Tuning an antibody against a Woesebacteria peptidase A2 protein

The target is a peptidase A2 domain-containing protein from Candidatus Woesebacteria, possibly just one domain of it. Its sequence is: MPKWFKCTYFPYISEDPKTGKKMEVFRPTIPVMISYNGNPSWDFQALIDSGADRNLFPAKLGESIGIDIRSGKKRSILGIGGYKIIAYTHKVKILCAGKSFDTEIDFSYEHEQPLLGRDGFFNLFKHISFSEKIKEMAFKF

The site spans strands, loops and a stretch of helix, with a mix of aromatic, aliphatic and charged side chains. The binder is an antibody Fv, which starts as: VH: EVTLKESGPALVKPTQTLTLTCTFSGFSDPFSGIGLGWIRQPPGKALEWLANIDDGDGKYYNPSLKNRLTISKDTSKNQVVLTMTNMDPVDTATYYCARVQNRMFSVWGQGTMVTVSS VL: DIQMTQSPSSLSASVGDRVTITCLASEDINEALAWYQQKPGKAPKLLIYAADTLQSGVPSRFSGSGSGTDYTLTISSLQPEDFATYYCQQAQDLPLTFGGGTKVEIK

Co-folded model of the target and the binder:
């Protein structure tokens, strides 16, 4: 009987522009590793984004593990604020939520925040839970 | 290249508080954060997880020791500190600092031996 | 808490032997398992993560397999530098827990 894999939202340190005081802003990000042809990344934070149709990562992150970014299938993606960006799709292995998966990632030179989207991440699980009051996520296969 | 070095007292008396410091360097990857953990090993025995601190200051403790442990991070000093209260001779062990990646320990310090005796 | 049971607790083997170490979890850990090697007087070294994936720089004679509750570390042809104690560790659930270790000794 598979259990829930639980993890906490990630606090980002932000600065109040009025006072200059540091404050925490909690986001539903998780640590992930990606690998390509046996070349792994270090852990980095990826945002779990139910508003994203697909996984969308910075192209330089893909380059750091040996991906020839522009050789992938070219896509046009509607980004934050309605701005269109160009991305290139590649198959990778991803380690997150305690387990490895083969998935697809769209890599873009015009995008900085790694996003985990519906096709290629959400659809790997039976349930994904966000408990905003306690800043906790949980994943069930 | 990530490096980790533990420091602290070699000898502690029962009931005293142990303070261990892990000094880290080599976190140069622009996409990677600083997550560190502490593991101990009594002489001739198995490894035991103590605590993790993630890049966002999230703190996770072994519940069997939770009331005795405090973990904190000072990135301005490149240090993670573990405090363990009410030390007992059964706490005699080598204490390791390690880099945490997805709840696994990818890089380890050399360890520091702590003996608890009168 | 998820208990990790390693077997055997120790074994003797010759250079060139195939060595198999098993790790049983008290409940399903969804392949969230690591293997570590520890030589006397040294810190542990990560060998395998995600049950079957080799850490960078680890010789290919090491391999991992398993699913659910049953996991195996295999050394296909034992070398002199492989005499060490091996530990498994589950990453599925907190607290993180290690097996009791398997000591591999020269025959």
């Amino acid at each position: 009987m598979p259990k829930w894999f639980k993890c906490t939202y990630f606090p980002y340190i932000s600065e109040d522009p009025k006072t200059g005081k540091k404050m925490e802003v909690f986001r539903p990000t998780i640590p992930v590793m990606i690998s390509y042809n046996g070349n792994p990344s270090w852990d980095f934070q990826a945002l779990i984004d139910s508003g994203a149709d697909r996984n969308l990562f910075p192209a330089k992150l893909g380059e750091s593990i040996g991906i020839d970014i522009r050789s992938g299938k070219k896509r046009s993606i509607l980004g934050i604020g309605g701005y269109k960006i160009i991305a290139y799709t590649h198959k990778v292995k991803i380690l997150c939520a305690g387990k490895s998966f083969d998935t697809e990632i769209d890599f873009s030179y015009e995008h900085e925040q790694p996003l985990l989207g519906r096709d290629g991440f959400f659809n790997l699980f039976k349930h994904i839970s966000f408990s905003e009051k306690i800043k906790e996520m949980a994943f069930k296969f | 290249e990530v490096t980790l070095k533990e420091s602290g007292p070699a000898l502690v008396k029962p009931t005293q508080t142990l303070t261990l410091t892990c000094t880290f360097s080599g976190f140069s990857d622009p996409f990677s954060g600083i997550g560190l953990g502490w593991i101990r090993q009594p002489p001739g025995k198995a490894l035991e997880w103590l605590a993790n601190i993630d890049d966002g200051d999230g703190k996770y403790y072994n519940p069997s020791l939770k009331n005795r442990l405090t973990i904190s991070k000072d990135t301005s000093k490149n240090q993670v500190v573990l405090t363990m209260t009410n030390m007992d001779p059964v706490d005699t062990a080598t204490y390791y600092c390690a880099r945490v990646q997805n709840r696994m320990f990818s890089v380890w310090g050399q360890g520091t031996m702590v003996t608890v005796s009168s | 808490d998820i208990q990790m049971t390693q077997s055997p607790s120790s074994l003797s083997a010759s250079v060139g032997d195939r060595v198999t170490i098993t790790c049983l979890a008290s409940e399903d850990i969804n392949e969230a398992l690591a293997w570590y090697q520890q030589k006397p007087g040294k810190a542990p070294k990560l060998l395998i993560y995600a049950a079957d994936t080799l850490q960078s720089g680890v010789p290919s004679r090491f391999s991992g397999s398993g699913s659910g509750t049953d996991y195996t570390l295999t050394i296909s042809s034992l070398q002199p530098e492989d005499f060490a104690t091996y530990y498994c560790q589950q990453a599925q659930d907190l607290p993180l827990t290690f097996g009791g270790g398997t000591k591999v000794e020269i025959k």

Antibody residues are marked heavy or light, and numbering runs sequentially along each chain. All structures and binding outcomes here are computational estimates, and none has been measured. Each mutant is built on the best design so far, called the reference, and compared with it.

What does heavy D55W + heavy N102D do? The pair is predicted to be harmful. In the reference, heavy D55 in CDR-H2 rests against target F10, while heavy N102 in CDR-H3 touches target L95 and hydrogen bonds to target D43 through both backbone and side chain. An aspartate at 102 could repel D43, and tryptophan needs much more room at 55. The mutant cannot be placed reliably on the target, so either mutation could be responsible. Neither is kept.

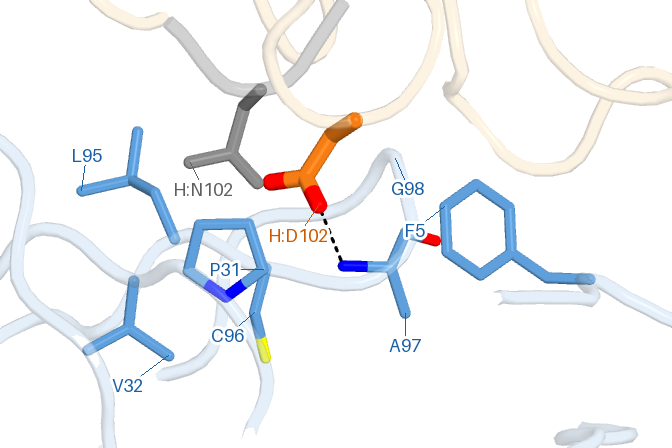
Heavy N102D near target P31, V32 and L95, with the old side chain in gray, the new one in orange and target residues in blue. The close-ups each come from a single predicted structure, whose polar contacts are dashed; a bond that most other predictions lack is treated as absent in the text.

How does light A32S fare? It is strongly favored by the calculation. The alanine in CDR-L1 lies against target G98, in a loop. Serine keeps that contact and adds a hydrogen bond to the glycine's backbone. Glycine leaves its backbone accessible to a small polar neighbor, which may explain the gain. This mutant becomes the reference.

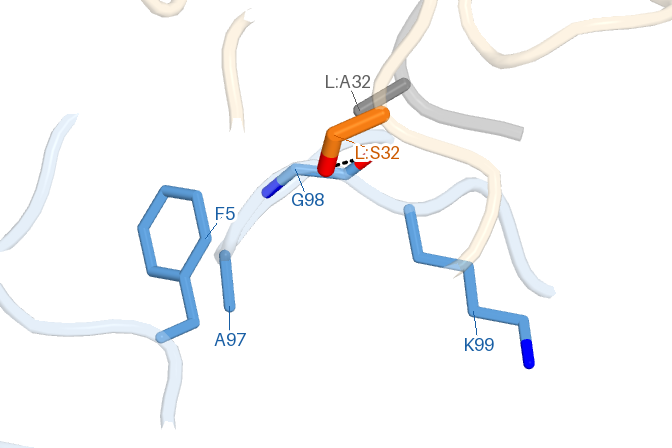
Light A32S beside target A97, G98 and K99.

What about heavy S32Y + light Q92F? This mutant is expected to be a stronger binder. Heavy S32, in CDR-H1, touches target W42 and hydrogen bonds to the backbone of target D43. Tyrosine trades that bond for one to target S64 and spreads across target S41, W42, F44 and L61. In CDR-L3, light Q92 touches target F5 and bonds to the backbone of target W4. Phenylalanine gives up the bond but nestles among target K3, W4, F5 and F141.

Elsewhere, heavy D29 leaves target W42, light E27 stops packing against target K3, and light E31 loses a salt bridge to target K99. Covering aromatic patches with rings seems to outweigh these losses, though neither mutation can be credited separately. Both join light A32S in the new reference.

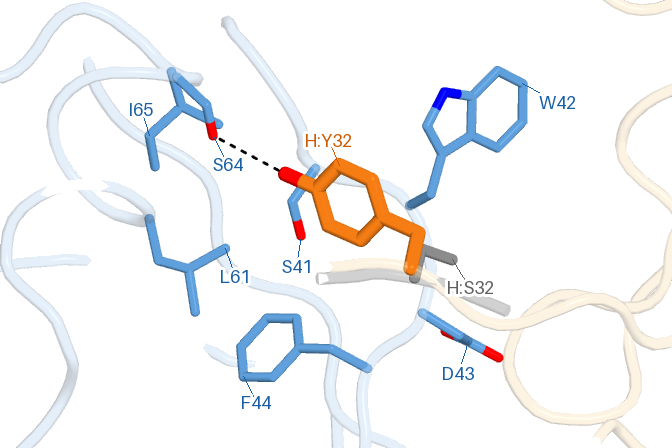
Heavy S32Y among target S41, W42, F44, L61 and S64.

Does heavy G33L + light T53N change anything? It is predicted to be tolerated, with no clear gain. Heavy G33 in CDR-H1 only grazes target D43, whereas leucine reaches target P31, D43, F44 and Q45 and forms a backbone-to-backbone hydrogen bond with D43. In CDR-L2, light N53 turns a faint contact with target K93 into a hydrogen bond. Heavy Q101 loses its contact with target M33, which might offset these additions, but the contacts do not clearly explain the tie. The reference stands.

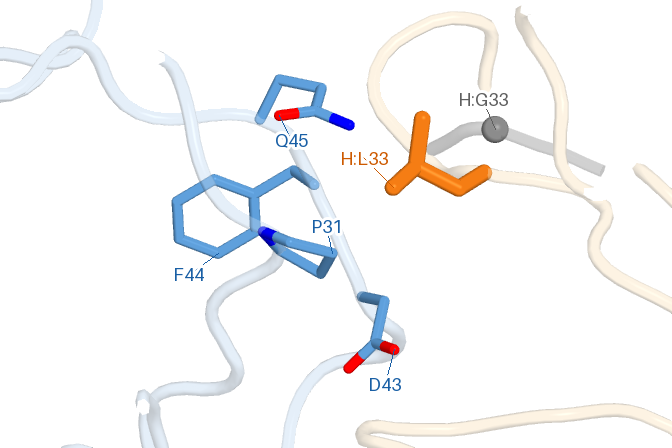
Heavy G33L with target P31, D43, F44 and Q45.

What happens with heavy G56R + light N30I? The mutant is far less likely to bind, by the model, and is dropped. In the reference, heavy G56 in CDR-H2 brushes target F10 and P11, and light N30 in CDR-L1 sits against target F141. No dependable structure shows where the replacements go. Arginine may crowd a spot that suits glycine, or the branched, nonpolar isoleucine may disturb the light chain loop.

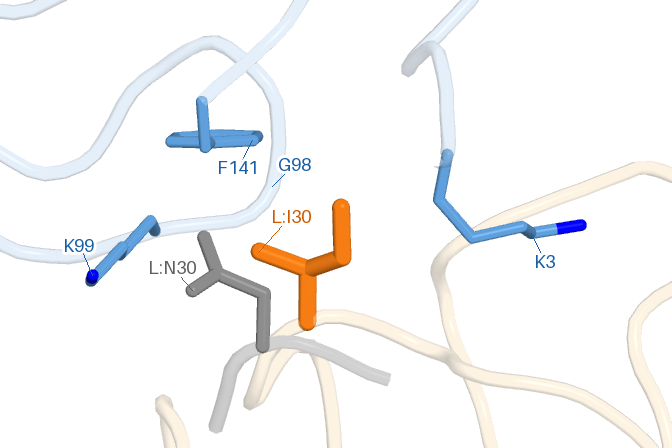
Light N30I near target K3, G98, K99 and F141.

What if light S32A restores the original alanine? The reversal is predicted to be harmless, leaving things about level. Both residues lie against target G98, and in the current reference the serine no longer shows its hydrogen bond. The mutant also gains a contact between heavy F31 and target P58. The serine's large earlier benefit thus seems to depend on context, perhaps fading once the new aromatic residues are in place. The reference keeps serine.

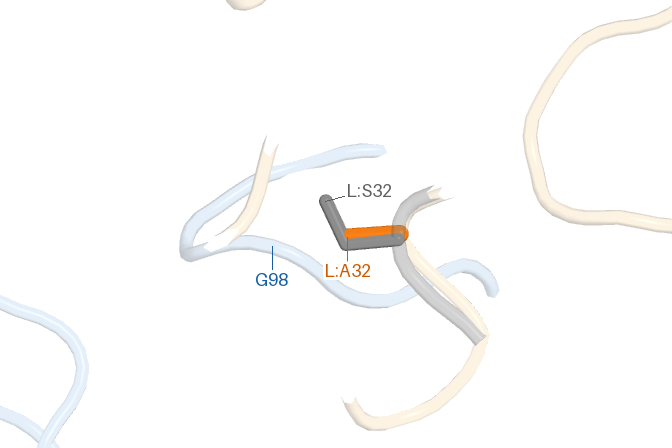
Light S32A next to target G98.

How does heavy N102V compare? It is disfavored by the calculation. Valine retains the backbone hydrogen bond to target D43 and the contact with target L95, and adds packing against target P31, V32 and M33. Heavy R99 even gains a salt bridge to D43. What disappears is the asparagine's side-chain hydrogen bond to that aspartate, which suggests that a well-placed polar group is worth more here than extra nonpolar contact. Asparagine stays.

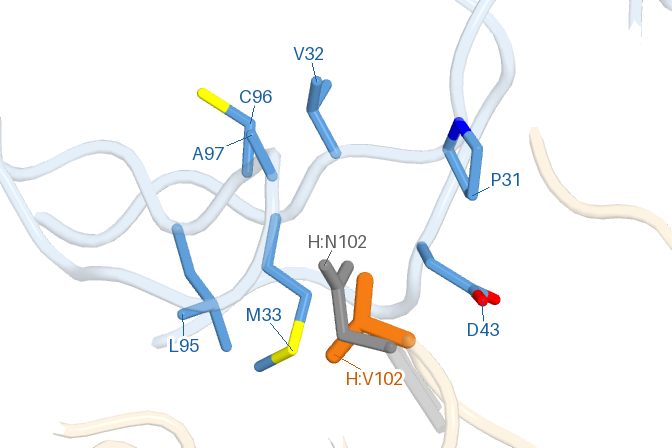
Heavy N102V among target P31, V32, M33, D43 and L95.

What is the effect of heavy F31Y? The calculation neither favors nor disfavors it. This CDR-H1 phenylalanine leans on K60 and L61 in the target's helix, and tyrosine does the same while also reaching target P58. The shared ring probably does the work, and the hydroxyl shows no hydrogen bond to the target. The mutation is not carried forward.

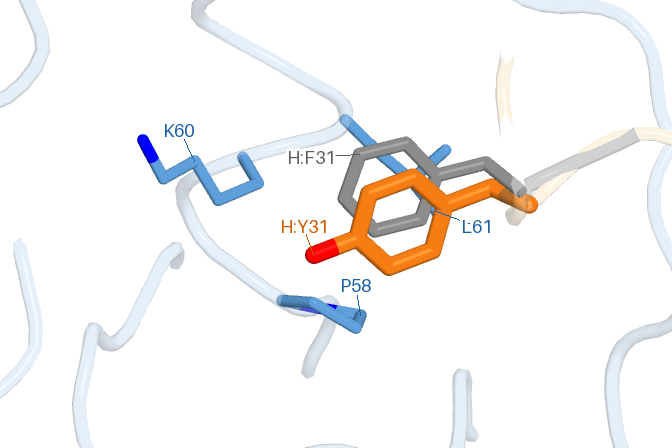
Heavy F31Y beside target P58, K60 and L61.

Where does light N30D + light F92W lead? It is predicted to be very damaging and is set aside. In the reference, both positions touch target F141, and light F92 also fits against target K3, W4 and F5. The mutant's binding geometry is too uncertain to read. Tryptophan could be too large for that patch, or a new negative charge could be unwelcome beside F141, which ends the modelled target chain.

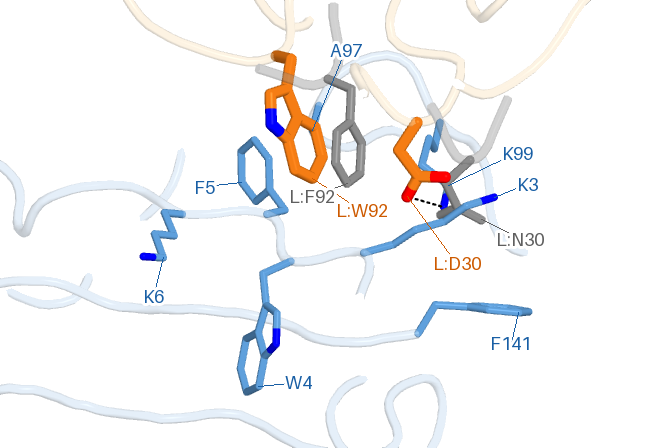
Light N30D + light F92W with target K3, W4, F5, K99 and F141.

And heavy D54I + light F92Y? This mutant is expected to be a much weaker binder, so the reference holds. Heavy D54 in CDR-H2 makes only glancing contact with target F10, while light F92 occupies the patch around target W4 and F5. With no trustworthy placement for the mutant, the cause stays open. Tyrosine might bury a hydroxyl without a partner, or the aspartate might help shape its own loop in a way isoleucine cannot.

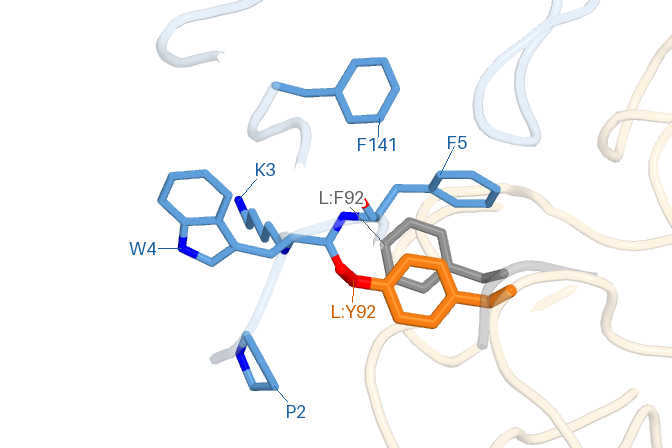
Light F92Y near target K3, W4, F5 and F141.

What comes of heavy N102D + heavy R103M? The calculation strongly disfavors the pair, and it is discarded. In the reference, heavy N102 bonds to target D43, and its CDR-H3 neighbor R103 lies on target F5 and hydrogen bonds to the backbone of target K6. The new contacts cannot be assigned with confidence. Neither a charged aspartate nor methionine can donate a side-chain hydrogen bond, so either could plausibly loosen the loop's hold.

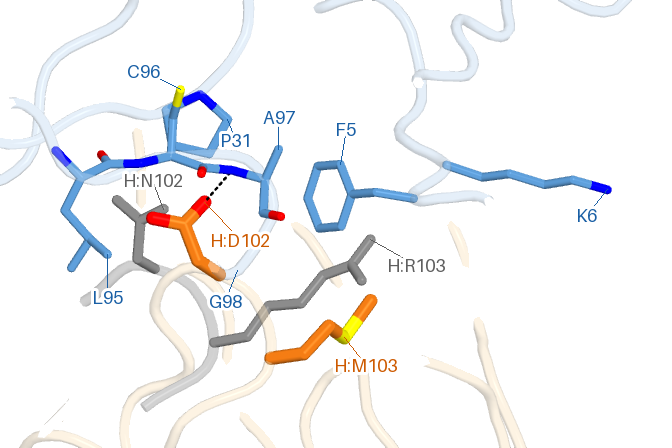
Heavy N102D + heavy R103M with target F5, K6, P31 and L95.

How about heavy N102D + light F92Q? By the model, this mutant is much less likely to bind, and it is not kept. No reliable complex emerges, but the mutations put at risk both the heavy chain's bond to target D43 and the light chain's ring packing around target W4 and F5. Every mutant carrying heavy N102D has fared poorly, which fits repulsion from D43, although it has always come with another mutation.

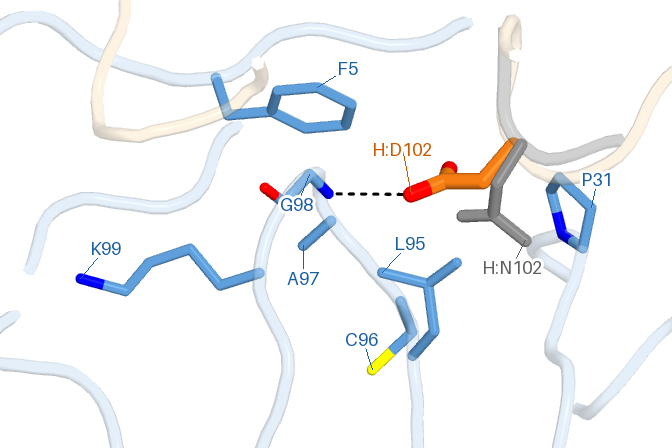
Heavy N102D near target F5, P31, L95 and G98.

What does heavy F31Y + light N30D give? The combination is predicted to be very harmful and is rejected. The original residues touch the target's helix and target F141, respectively, and the model finds no convincing arrangement for their replacements. Since heavy F31Y alone is tolerated, suspicion falls on light N30D. Aspartate is about the size of asparagine, so its charge or the loss of the amide is the likelier problem. This also means light F92W need not be the cause of the earlier drop with light N30D.

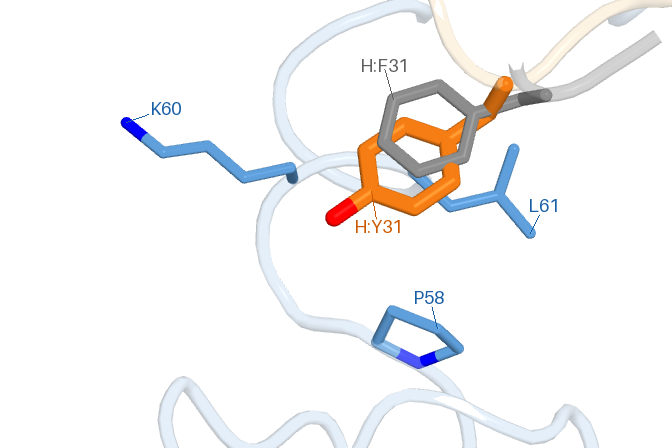
Heavy F31Y with target P58, K60 and L61.

What does light T53N do on its own? It is predicted to be harmless, with no clear advantage. Threonine scarcely reaches target K93, asparagine again hydrogen bonds to it, and light E27 regains its packing against target K3. A bond to a flexible lysine may be worth little when water can serve as well. The reference is unchanged.

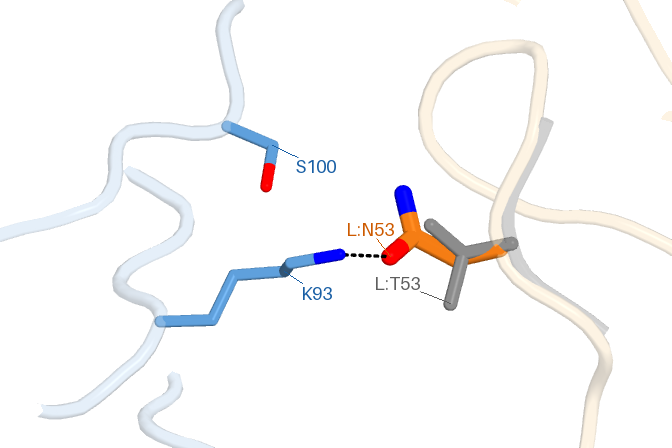
Light T53N beside target K93 and S100.

The best design overall is heavy S32Y + light A32S + light Q92F. It is expected to be a much stronger binder than the starting antibody, and its predicted interface is moderately confident. Its sequence is: VH: EVTLKESGPALVKPTQTLTLTCTFSGFSDPFYGIGLGWIRQPPGKALEWLANIDDGDGKYYNPSLKNRLTISKDTSKNQVVLTMTNMDPVDTATYYCARVQNRMFSVWGQGTMVTVSS VL: DIQMTQSPSSLSASVGDRVTITCLASEDINESLAWYQQKPGKAPKLLIYAADTLQSGVPSRFSGSGSGTDYTLTISSLQPEDFATYYCQQAFDLPLTFGGGTKVEIK

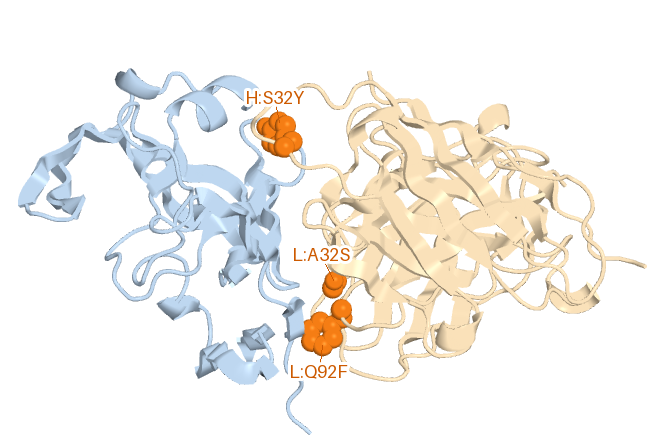
The whole final complex, with the target in pale blue, the binder in pale orange and the side chains that differ from the start as orange spheres.

For this target, the predictions favor aromatic rings on either side of a polar center. Tyrosine at heavy 32 covers target W42, F44 and L61 and bonds to S64, while phenylalanine at light 92 covers target K3, W4, F5 and F141, with their benefit seen as a pair. Between them, heavy 102 is best left as asparagine, bonded to target D43. Heavy 31 accepts phenylalanine or tyrosine against the helix. Light 32 suits a small residue next to target G98, with serine favored in the starting antibody and alanine about as good once the rings are present. The modelled interface also includes heavy R103 at target F5 and K6, light Y49 on target M33 and L95, and salt bridges from light E27 and D93 to target K3.

The predictions argue against valine at heavy 102, and probably against aspartate there or at light 30, where asparagine is the safer choice. Other rings at light 92 and replacements at heavy 54, 55, 56 and 103 deserve caution, though they appear only in disfavored pairs. Extra contacts from heavy 33 or light 53 bring no predicted gain.